The target is a sulfurtransferase from Thiotrichales: MDNYNIDSEGFLLDFDSWDIKFCEHIADQEGILLSDKHFIIINFLREYYKKNHKSPAIRELVKSLKDKYGNEIGNSLFLQILFPVSPAVQAAKLAGLPKPKKCI

The starting antibody Fv, numbered sequentially along its heavy (H:) and light (L:) chains, is: VH: EVQLVESGAEVKKPGSSVKVSCKASGDTFSNLFISWVRQAPGQGLEWMGGIIRRFDFANYAQKFQGRVTITADESTSTAYMELSSLRSEDTAVYYCARQRVLPSESGRLIFFIDVWGQGTTVTVSS VL: QSALTQPASVSGSLGQSVTISCTGSSSDVGRYGYVSWYQQHPGKAPNLMIYDTKRASGVSNRFSGSKSGNTASLTISGLQAEDEADYYCSSLYRGILAVFGGGTKLTVL

The two are predicted to dock like this:
């Protein structure tokens, strides 16, 4: 953790400095037991950010996951099971993305 | 109405494994979120892990990682919990339980257990 | 912080009220969390009484749930002999994990 540039809320400032150790540390702080399903979402978000240069809000995240993986993964209930406090925010934090902005 | 019926009591030796079954009825099995909770004699309730077939998702408490496997067979509407490398401190009653999810008034989701199996006593002794 | 803290025991007289506390973090119990309450009689499976602050179907209105700050409370009014049991709070917090408090033995005097 001492080797990562993070903001005051714990979000990674340098996207390319992300690694599994960072992700595991944030998961421990958030009380999340990482599974293969968590990594499906995390890896999707890392690719999403490479293309779009932003962190998706919850509606766009669900829609984008549904378009790629179908209704079982692109499902707001499933995302809340994986990331129960705030799905879009927690998933972005674990993925080393900036905090999602509110949708306009 | 959901009902959960567990397999019968078991007596096991240290180092062996146990596999407890939980047959569900009264709802579409793939939508059920089944958890496993144990209780050692005179002790409190301890969540072990859970499974939901709809999402092909299982997760475990950190204490049991590597020793517990939770599976489900949709064709028989049955969930299973297998605990390996048994020790005497694994002597407990093992419950299967259905977790539900409902929206709160604020729109936040609320997770809770509303249906419990009758419990399966597992005794581990030399 | 991930543990839910309950008193080991409480007691009350027939006809009186008793309150059982469950203390945790703001994410588990407080502003961003919630708890459920379970009653367990000896030799029996637990039974859902309260989820968040709402009574489960078929539960007597003598049972009520509330919270203030990071403490949830189960209040049982008009105590009856059959209320003597173990009571557990539970939170589904920090992912999909469920955690239980250590349990509270209620003795009816």
């Amino acid at each position: 953790m001492d080797n990562y540039n993070i903001d005051s809320e714990g979000f990674l400032l340098d996207f390319d400095s992300w690694d599994i150790k960072f992700c595991e540390h944030i998961a421990d702080q958030e009380g999340i037991l990482l599974s293969d399903k968590h990594f499906i979402i995390i890896n999707f978000l890392r690719e999403y950010y490479k293309k779009n240069h932003k962190s998706p809000a919850i509606r766009e995240l669900v829609k984008s996951l549904k378009d790629k993986y179908g209704n079982e993964i692109g499902n707001s209930l499933f995302l809340q099971i994986l990331f129960p406090v705030s799905p879009a925010v927690q998933a972005a934090k674990l993925a080393g993305l900036p905090k999602p902005k509110k949708c306009i | 109405e959901v009902q959960l019926v567990e397999s019968g009591a078991e007596v096991k030796k240290p180092g062996s494994s146990v596999k407890v079954s939980c047959k569900a009825s009264g709802d579409t099995f793939s939508n059920l979120f089944i958890s496993w909770v144990r209780q050692a004699p005179g002790q409190g309730l301890e969540w072990m892990g859970g499974i939901i077939r709809r999402f092909d998702f299982a997760n475990y408490a950190q204490k049991f990682q590597g020793r517990v496997t939770i599976t489900a067979d949709e064709s028989t509407s049955t969930a299973y919990m297998e605990l390996s490398s048994l020790r005497s401190e694994d002597t407990a009653v093992y419950y299967c339980a259905r977790q539900r999810v409902l929206p709160s008034e604020s729109g936040r989701l609320i997770f809770f257990i509303d249906v419990w199996g009758q419990g399966t006593t597992v005794t581990v002794s030399s | 912080q991930s543990a839910l803290t309950q008193p080991a025991s409480v007691s009350g007289s027939l006809g009186q009220s008793v309150t059982i506390s469950c203390t945790g973090s703001s994410s588990d119990v407080g502003r961003y969390g919630y708890v459920s309450w379970y009653q367990q009689h000896p030799g029996k499976a637990p039974n859902l009484m309260i989820y968040d602050t709402k009574r489960a179907s078929g539960v007597s209105n003598r049972f009520s749930g509330s919270k203030s700050g990071n403490t949830a409370s189960l209040t049982i009014s008009g105590l009856q002999a059959e209320d003597e049991a173990d009571y557990y709070c539970s939170s589904l917090y920090r992912g999909i994990l469920a955690v239980f408090g250590g349990g509270t033995k209620l003795t009816v005097l």

All structures here are computed rather than measured, so every effect on binding is a prediction.

## Position H:105

The first candidate puts aspartate in place of H:Glu105 in CDR-H3, whose contacts are unknown because the starting design cannot be placed reliably on the target. Does it bind better or worse?

Result: Neither; predicted binding is about the same. The shorter acid makes no lasting contact, and the starting design remains the running best.

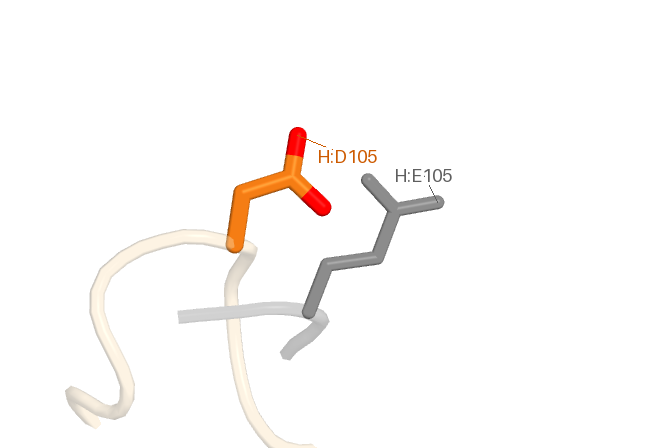
Aspartate in place of H:Glu105, with the old side chain gray and the new one orange; target residues, blue in close-ups, are too distant to appear. The close-ups each come from a single predicted structure, whose polar contacts are dashed; only those that persist from model to model count as bonds in the text.

## Position H:103

Would arginine in place of H:Pro103, another CDR-H3 residue with uncertain contacts, make a stronger or weaker candidate?

Result: Stronger, by prediction, and it becomes the running best. H:Arg103 hydrogen-bonds to the target's Gln80 (target residues carry no prefix). Its long, hydrogen-donating side chain probably supplies an anchor that proline cannot.

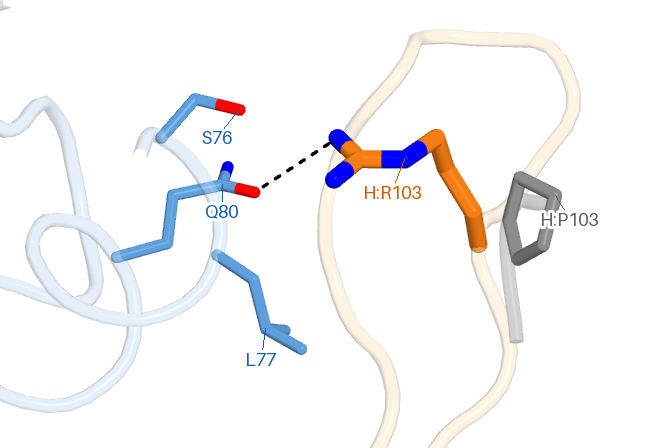
Arginine in place of H:Pro103, beside target Ser76, Leu77 and Gln80.

## Positions H:57 and H:109

In CDR-H2, H:Phe57 rests against Lys37, Phe78 and Leu82; in CDR-H3, H:Leu109 meets Leu77 and Gln80. Are threonine in place of H:Phe57 and glutamine in place of H:Leu109 likely to strengthen binding?

Result: No, predicted binding is far weaker, with no dependable pose. Both edits put polar groups against largely greasy helical surface, so either could be responsible.

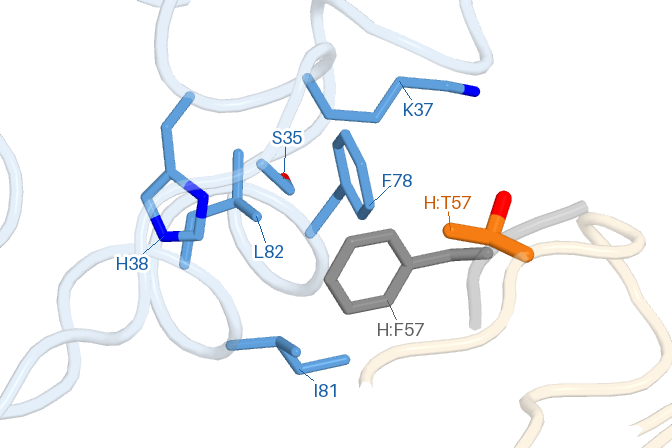
Threonine in place of H:Phe57, overlaid on the earlier pose near target Lys37, Phe78 and Leu82.

## Positions H:56 and L:93

Next come glutamine in place of H:Asp56, which grazes Lys37 from CDR-H2, and isoleucine in place of L:Tyr93 in CDR-L3. That tyrosine lies against Glu30 and Gly31 and hydrogen-bonds to the Glu30 backbone. Is binding better or worse?

Result: Much worse in the model, which finds no clear placement. Losing a negative charge near lysine or losing the tyrosine's contacts could explain it.

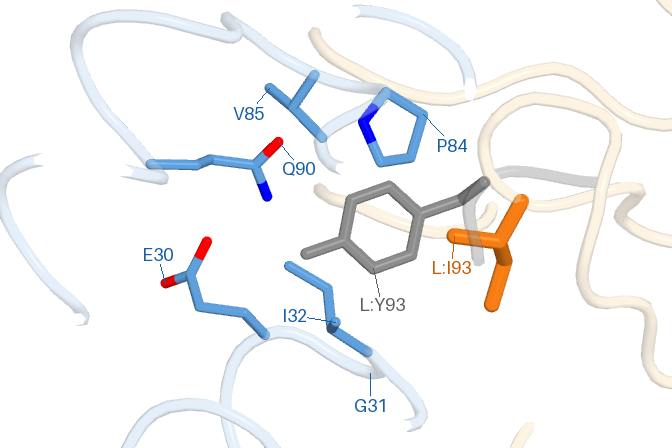
Isoleucine in place of L:Tyr93, overlaid on the earlier pose near target Glu30 and Gly31.

## Positions H:56 and H:111

This candidate has threonine in place of H:Asp56, beside Lys37, and tryptophan in place of H:Phe111, which contacts Ile81 from CDR-H3. Would it be stronger or weaker?

Result: Far weaker, the prediction suggests, and its contacts are uncertain. The larger ring may crowd Ile81, or the missing charge may matter.

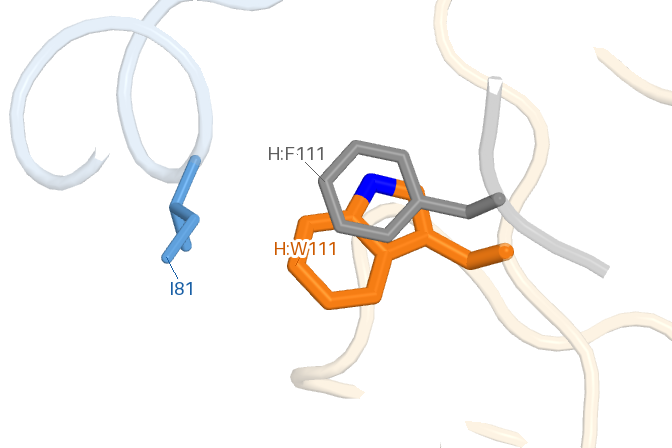
Tryptophan in place of H:Phe111, beside target Ile81.

## Position H:52

H:Ile52 in CDR-H2 also leans on Ile81. Is phenylalanine in its place likely to strengthen binding?

Result: No, it is expected to weaken it, and the pose becomes unreliable. Both side chains are hydrophobic, so the ring's size or shape is the likely problem.

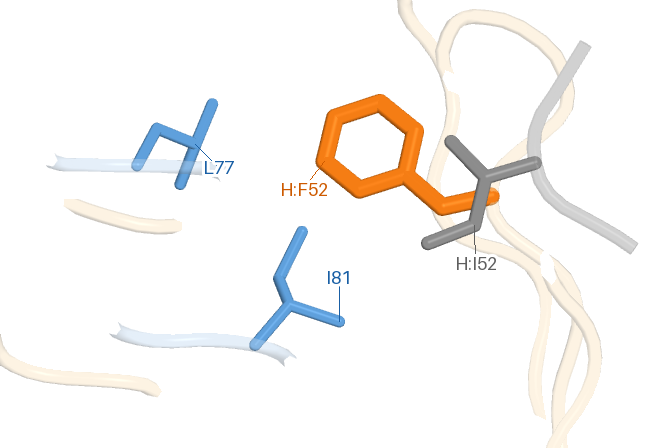
Phenylalanine in place of H:Ile52, beside target Leu77 and Ile81.

## Positions H:103 and L:98

Here serine stands in place of H:Arg103, the partner of Gln80, and threonine in place of L:Ala98, a CDR-L3 residue without stable contacts. Does this bind better or worse than the running best?

Result: Worse; modeled binding drops and no pose is convincing. Serine may be too short to reach Gln80, though the light-chain edit could contribute.

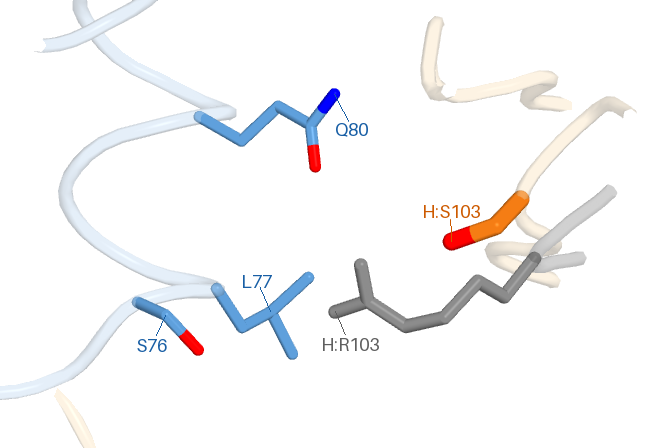
Serine in place of H:Arg103, near target Ser76, Leu77 and Gln80.

## Positions H:55 and L:93

H:Phe55 in CDR-H2 nestles among Asn75, Leu77, Phe78 and Ile81, its backbone hydrogen-bonding to Lys37. Would isoleucine in its place, with lysine in place of L:Tyr93 beside Glu30 and Gly31, be stronger or weaker?

Result: Much weaker, as computed, with no settled pose. Isoleucine probably covers less of this patch than a flat ring does, but the lysine's effect cannot be separated.

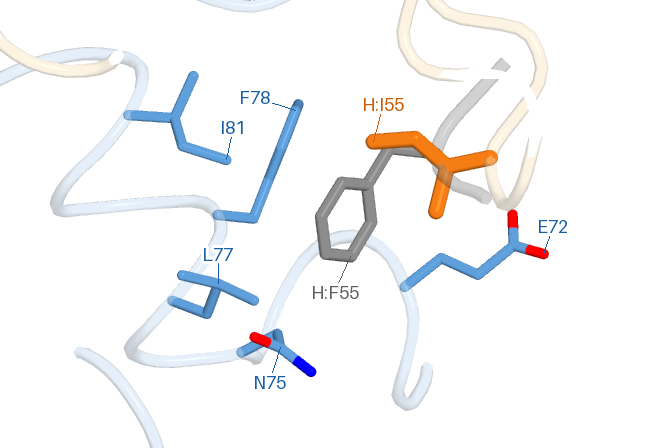
Isoleucine in place of H:Phe55, overlaid on the earlier pose near target Asn75, Leu77, Phe78 and Ile81.

## Positions H:54 and H:57

H:Arg54 in CDR-H2 brushes Glu72, Asn75 and Leu77. Is serine in its place likely to help, together with glutamate in place of H:Phe57, the ring against Lys37, Phe78 and Leu82?

Result: No, predicted binding falls sharply, leaving the contacts unresolved. Burying a charge against Phe78 and Leu82 is probably costly, and serine gives up any attraction to Glu72.

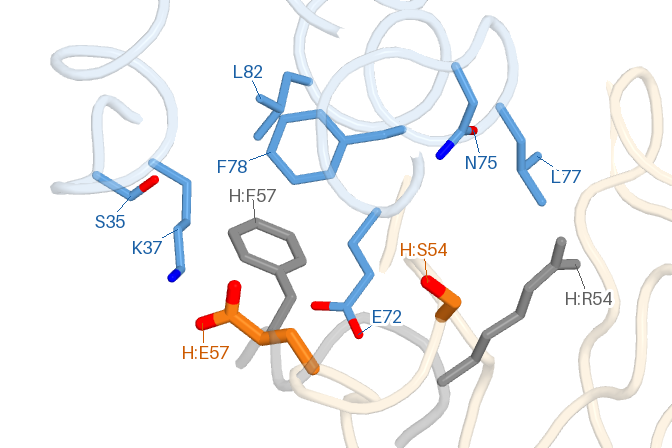
Glutamate in place of H:Phe57 and serine in place of H:Arg54, near target Lys37, Glu72 and Phe78.

## Positions L:93 and L:94

Both these CDR-L3 residues touch Gly31, and the tyrosine also bonds to Glu30. With leucine in place of L:Tyr93 and methionine in place of L:Arg94, is binding better or worse?

Result: Worse by prediction, with no trustworthy placement. Two greasy side chains may suit the acidic stretch around Asp28 and Glu30 poorly.

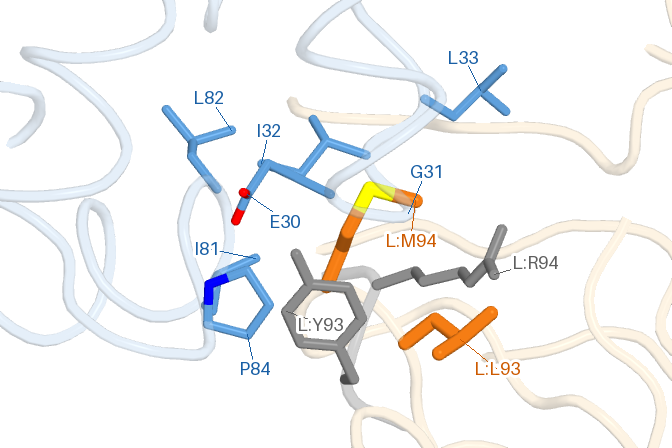
Leucine in place of L:Tyr93 and methionine in place of L:Arg94, near target Glu30, Gly31 and Ile32.

## Positions L:93 and L:96

Isoleucine in place of L:Tyr93, the partner of Glu30 and Gly31, returns alongside leucine in place of L:Ile96, which skims Ile81. Would this candidate be stronger or weaker?

Result: Neither; it is predicted to be about equivalent and is not kept. Neither new residue holds a contact, while the H:Asp56 backbone gains a hydrogen bond to Lys37. The tyrosine thus looks dispensable, which casts suspicion on the glutamine at H:56 in the earlier pairing.

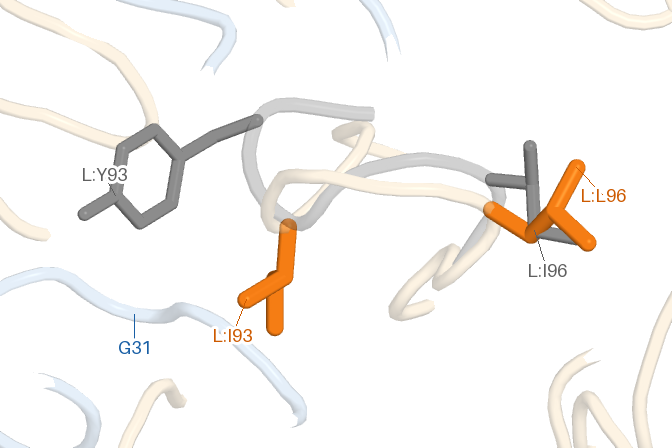
Isoleucine in place of L:Tyr93 and leucine in place of L:Ile96, near target Gly31, with the old binder overlaid on the new pose.

## Positions H:57 and L:95

This candidate puts arginine in place of both H:Phe57, which meets Lys37, Phe78 and Leu82, and L:Gly95, which has no persistent contact from CDR-L3. Is that likely to strengthen binding?

Result: No, computed binding is far weaker and the pose is doubtful. Arginine at H:57 may repel Lys37, while replacing glycine may strain the light-chain loop.

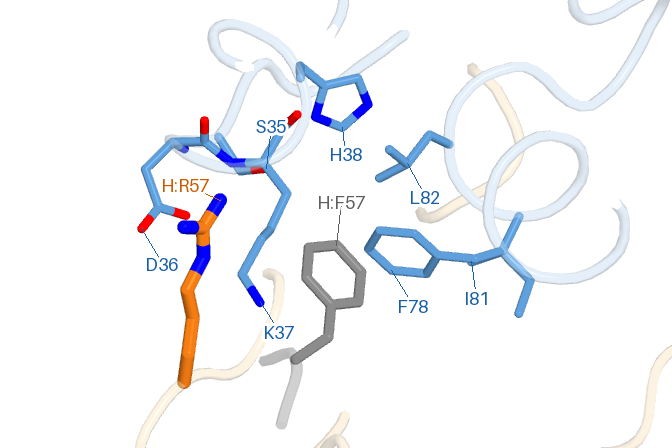
Arginine in place of H:Phe57, overlaid on the earlier pose near target Lys37, Phe78 and Leu82.

## Positions H:57 and L:97

Now tyrosine goes in place of H:Phe57, on that same patch, and valine in place of L:Leu97, a CDR-L3 residue with no regular target partner. Is binding better or worse?

Result: Far better in the prediction, and both edits join the running best. H:Tyr57 keeps the ring's contacts, and L:Val97 and H:Asn59 now sit against Leu33. L:Arg94 gains a hydrogen bond to the Gly31 backbone as L:Tyr93 loses touch with that residue. The fit around the Leu33 loop may be closer, though neither edit can be credited alone.

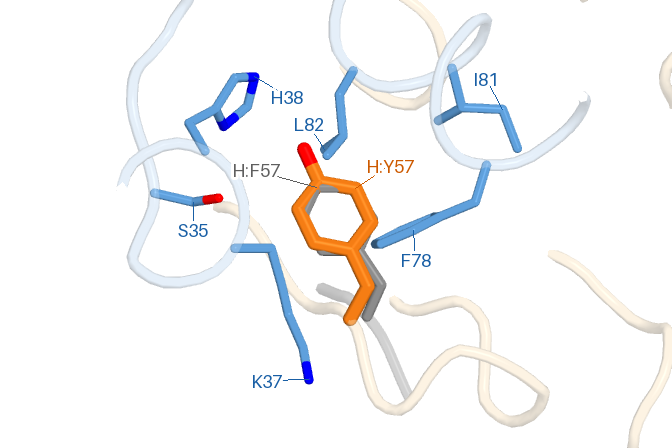
Tyrosine in place of H:Phe57, beside target Lys37, His38, Phe78 and Leu82.

## Positions L:29 and L:92

Neither L:Val29 in CDR-L1 nor L:Leu92 in CDR-L3 consistently touches the target. Would isoleucine in place of the first and proline in place of the second be stronger or weaker?

Result: Stronger, as modeled, and both are carried forward. Neither makes a stable contact, so they may act by reshaping the loops. H:Tyr57 and H:Leu109 now reach Ile81, and L:Arg31 hydrogen-bonds to the Glu30 backbone. In exchange, L:Tyr93 leaves Pro84, and H:Asn59 and L:Arg94 lose hydrogen bonds to the backbones of Leu33 and Gly31, respectively.

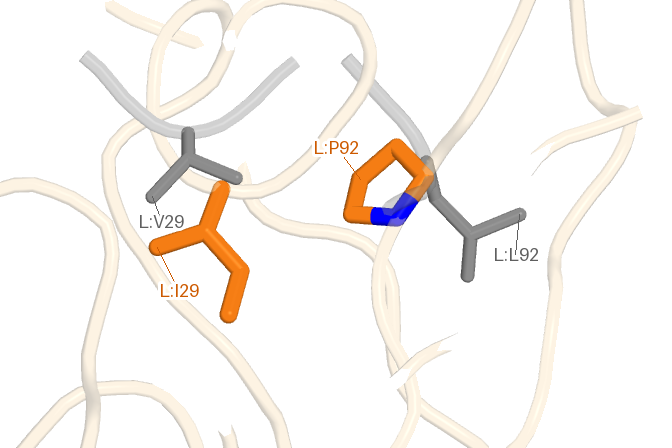
Isoleucine in place of L:Val29 and proline in place of L:Leu92, with no target residue near enough to draw.

## Positions H:57 and H:101

H:Tyr57 touches Lys37, Phe78, Ile81 and Leu82, while H:Val101 in CDR-H3 just reaches Leu77. Are tryptophan in place of H:Tyr57 and tyrosine in place of H:Val101 likely to strengthen binding?

Result: No, they are predicted to weaken it greatly. H:Tyr101 settles against Leu77, but H:Trp57 keeps only Lys37 and Leu82. H:Phe55 also loses Asn75, H:Asn59 loses Leu33 and H:Leu109 loses Leu77. The added bulk may displace well-fitted neighbors.

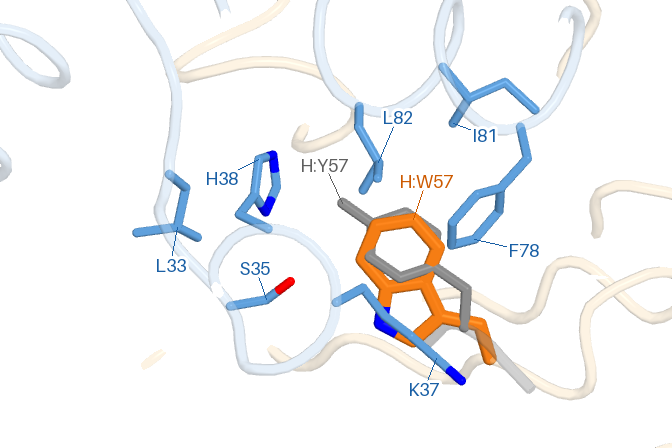
Tryptophan in place of H:Tyr57, near target Lys37, Phe78, Ile81 and Leu82.

## What this target wants

The overall best carries H:Tyr57, H:Arg103, L:Ile29, L:Pro92 and L:Val97, and is predicted to bind far better than the start: VH: EVQLVESGAEVKKPGSSVKVSCKASGDTFSNLFISWVRQAPGQGLEWMGGIIRRFDYANYAQKFQGRVTITADESTSTAYMELSSLRSEDTAVYYCARQRVLRSESGRLIFFIDVWGQGTTVTVSS VL: QSALTQPASVSGSLGQSVTISCTGSSSDIGRYGYVSWYQQHPGKAPNLMIYDTKRASGVSNRFSGSKSGNTASLTISGLQAEDEADYYCSSPYRGIVAVFGGGTKLTVL

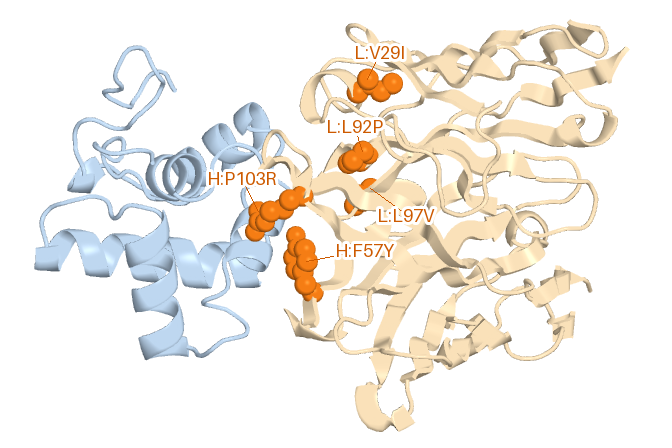
The final complex, with the target pale blue, the binder pale orange and the side chains that differ from the start as orange spheres.

The predictions favor a closely fitted hydrophobic cover for the target's helical Leu77, Phe78, Ile81 and Leu82. Aromatic rings at H:55 and H:57 provide it, along with the branched H:Ile52 and H:Leu109.

Around that core, they favor polar anchors. H:Arg103 and the H:Gly107 backbone hydrogen-bond to Gln80, and the H:Phe55 backbone to Lys37. Light-chain arginines suit the acidic edge, where L:Arg31 bonds to the Glu30 backbone and L:Arg94 forms a salt bridge with Asp28. Supporting loop positions such as L:29 and L:92 can apparently help without direct contact.

The predictions argue against phenylalanine at H:52. Less certainly, since these edits came in pairs, they discourage small or charged residues at H:57, tryptophan at H:57 or H:111, and giving up H:Phe55, H:Asp56 or H:Arg103.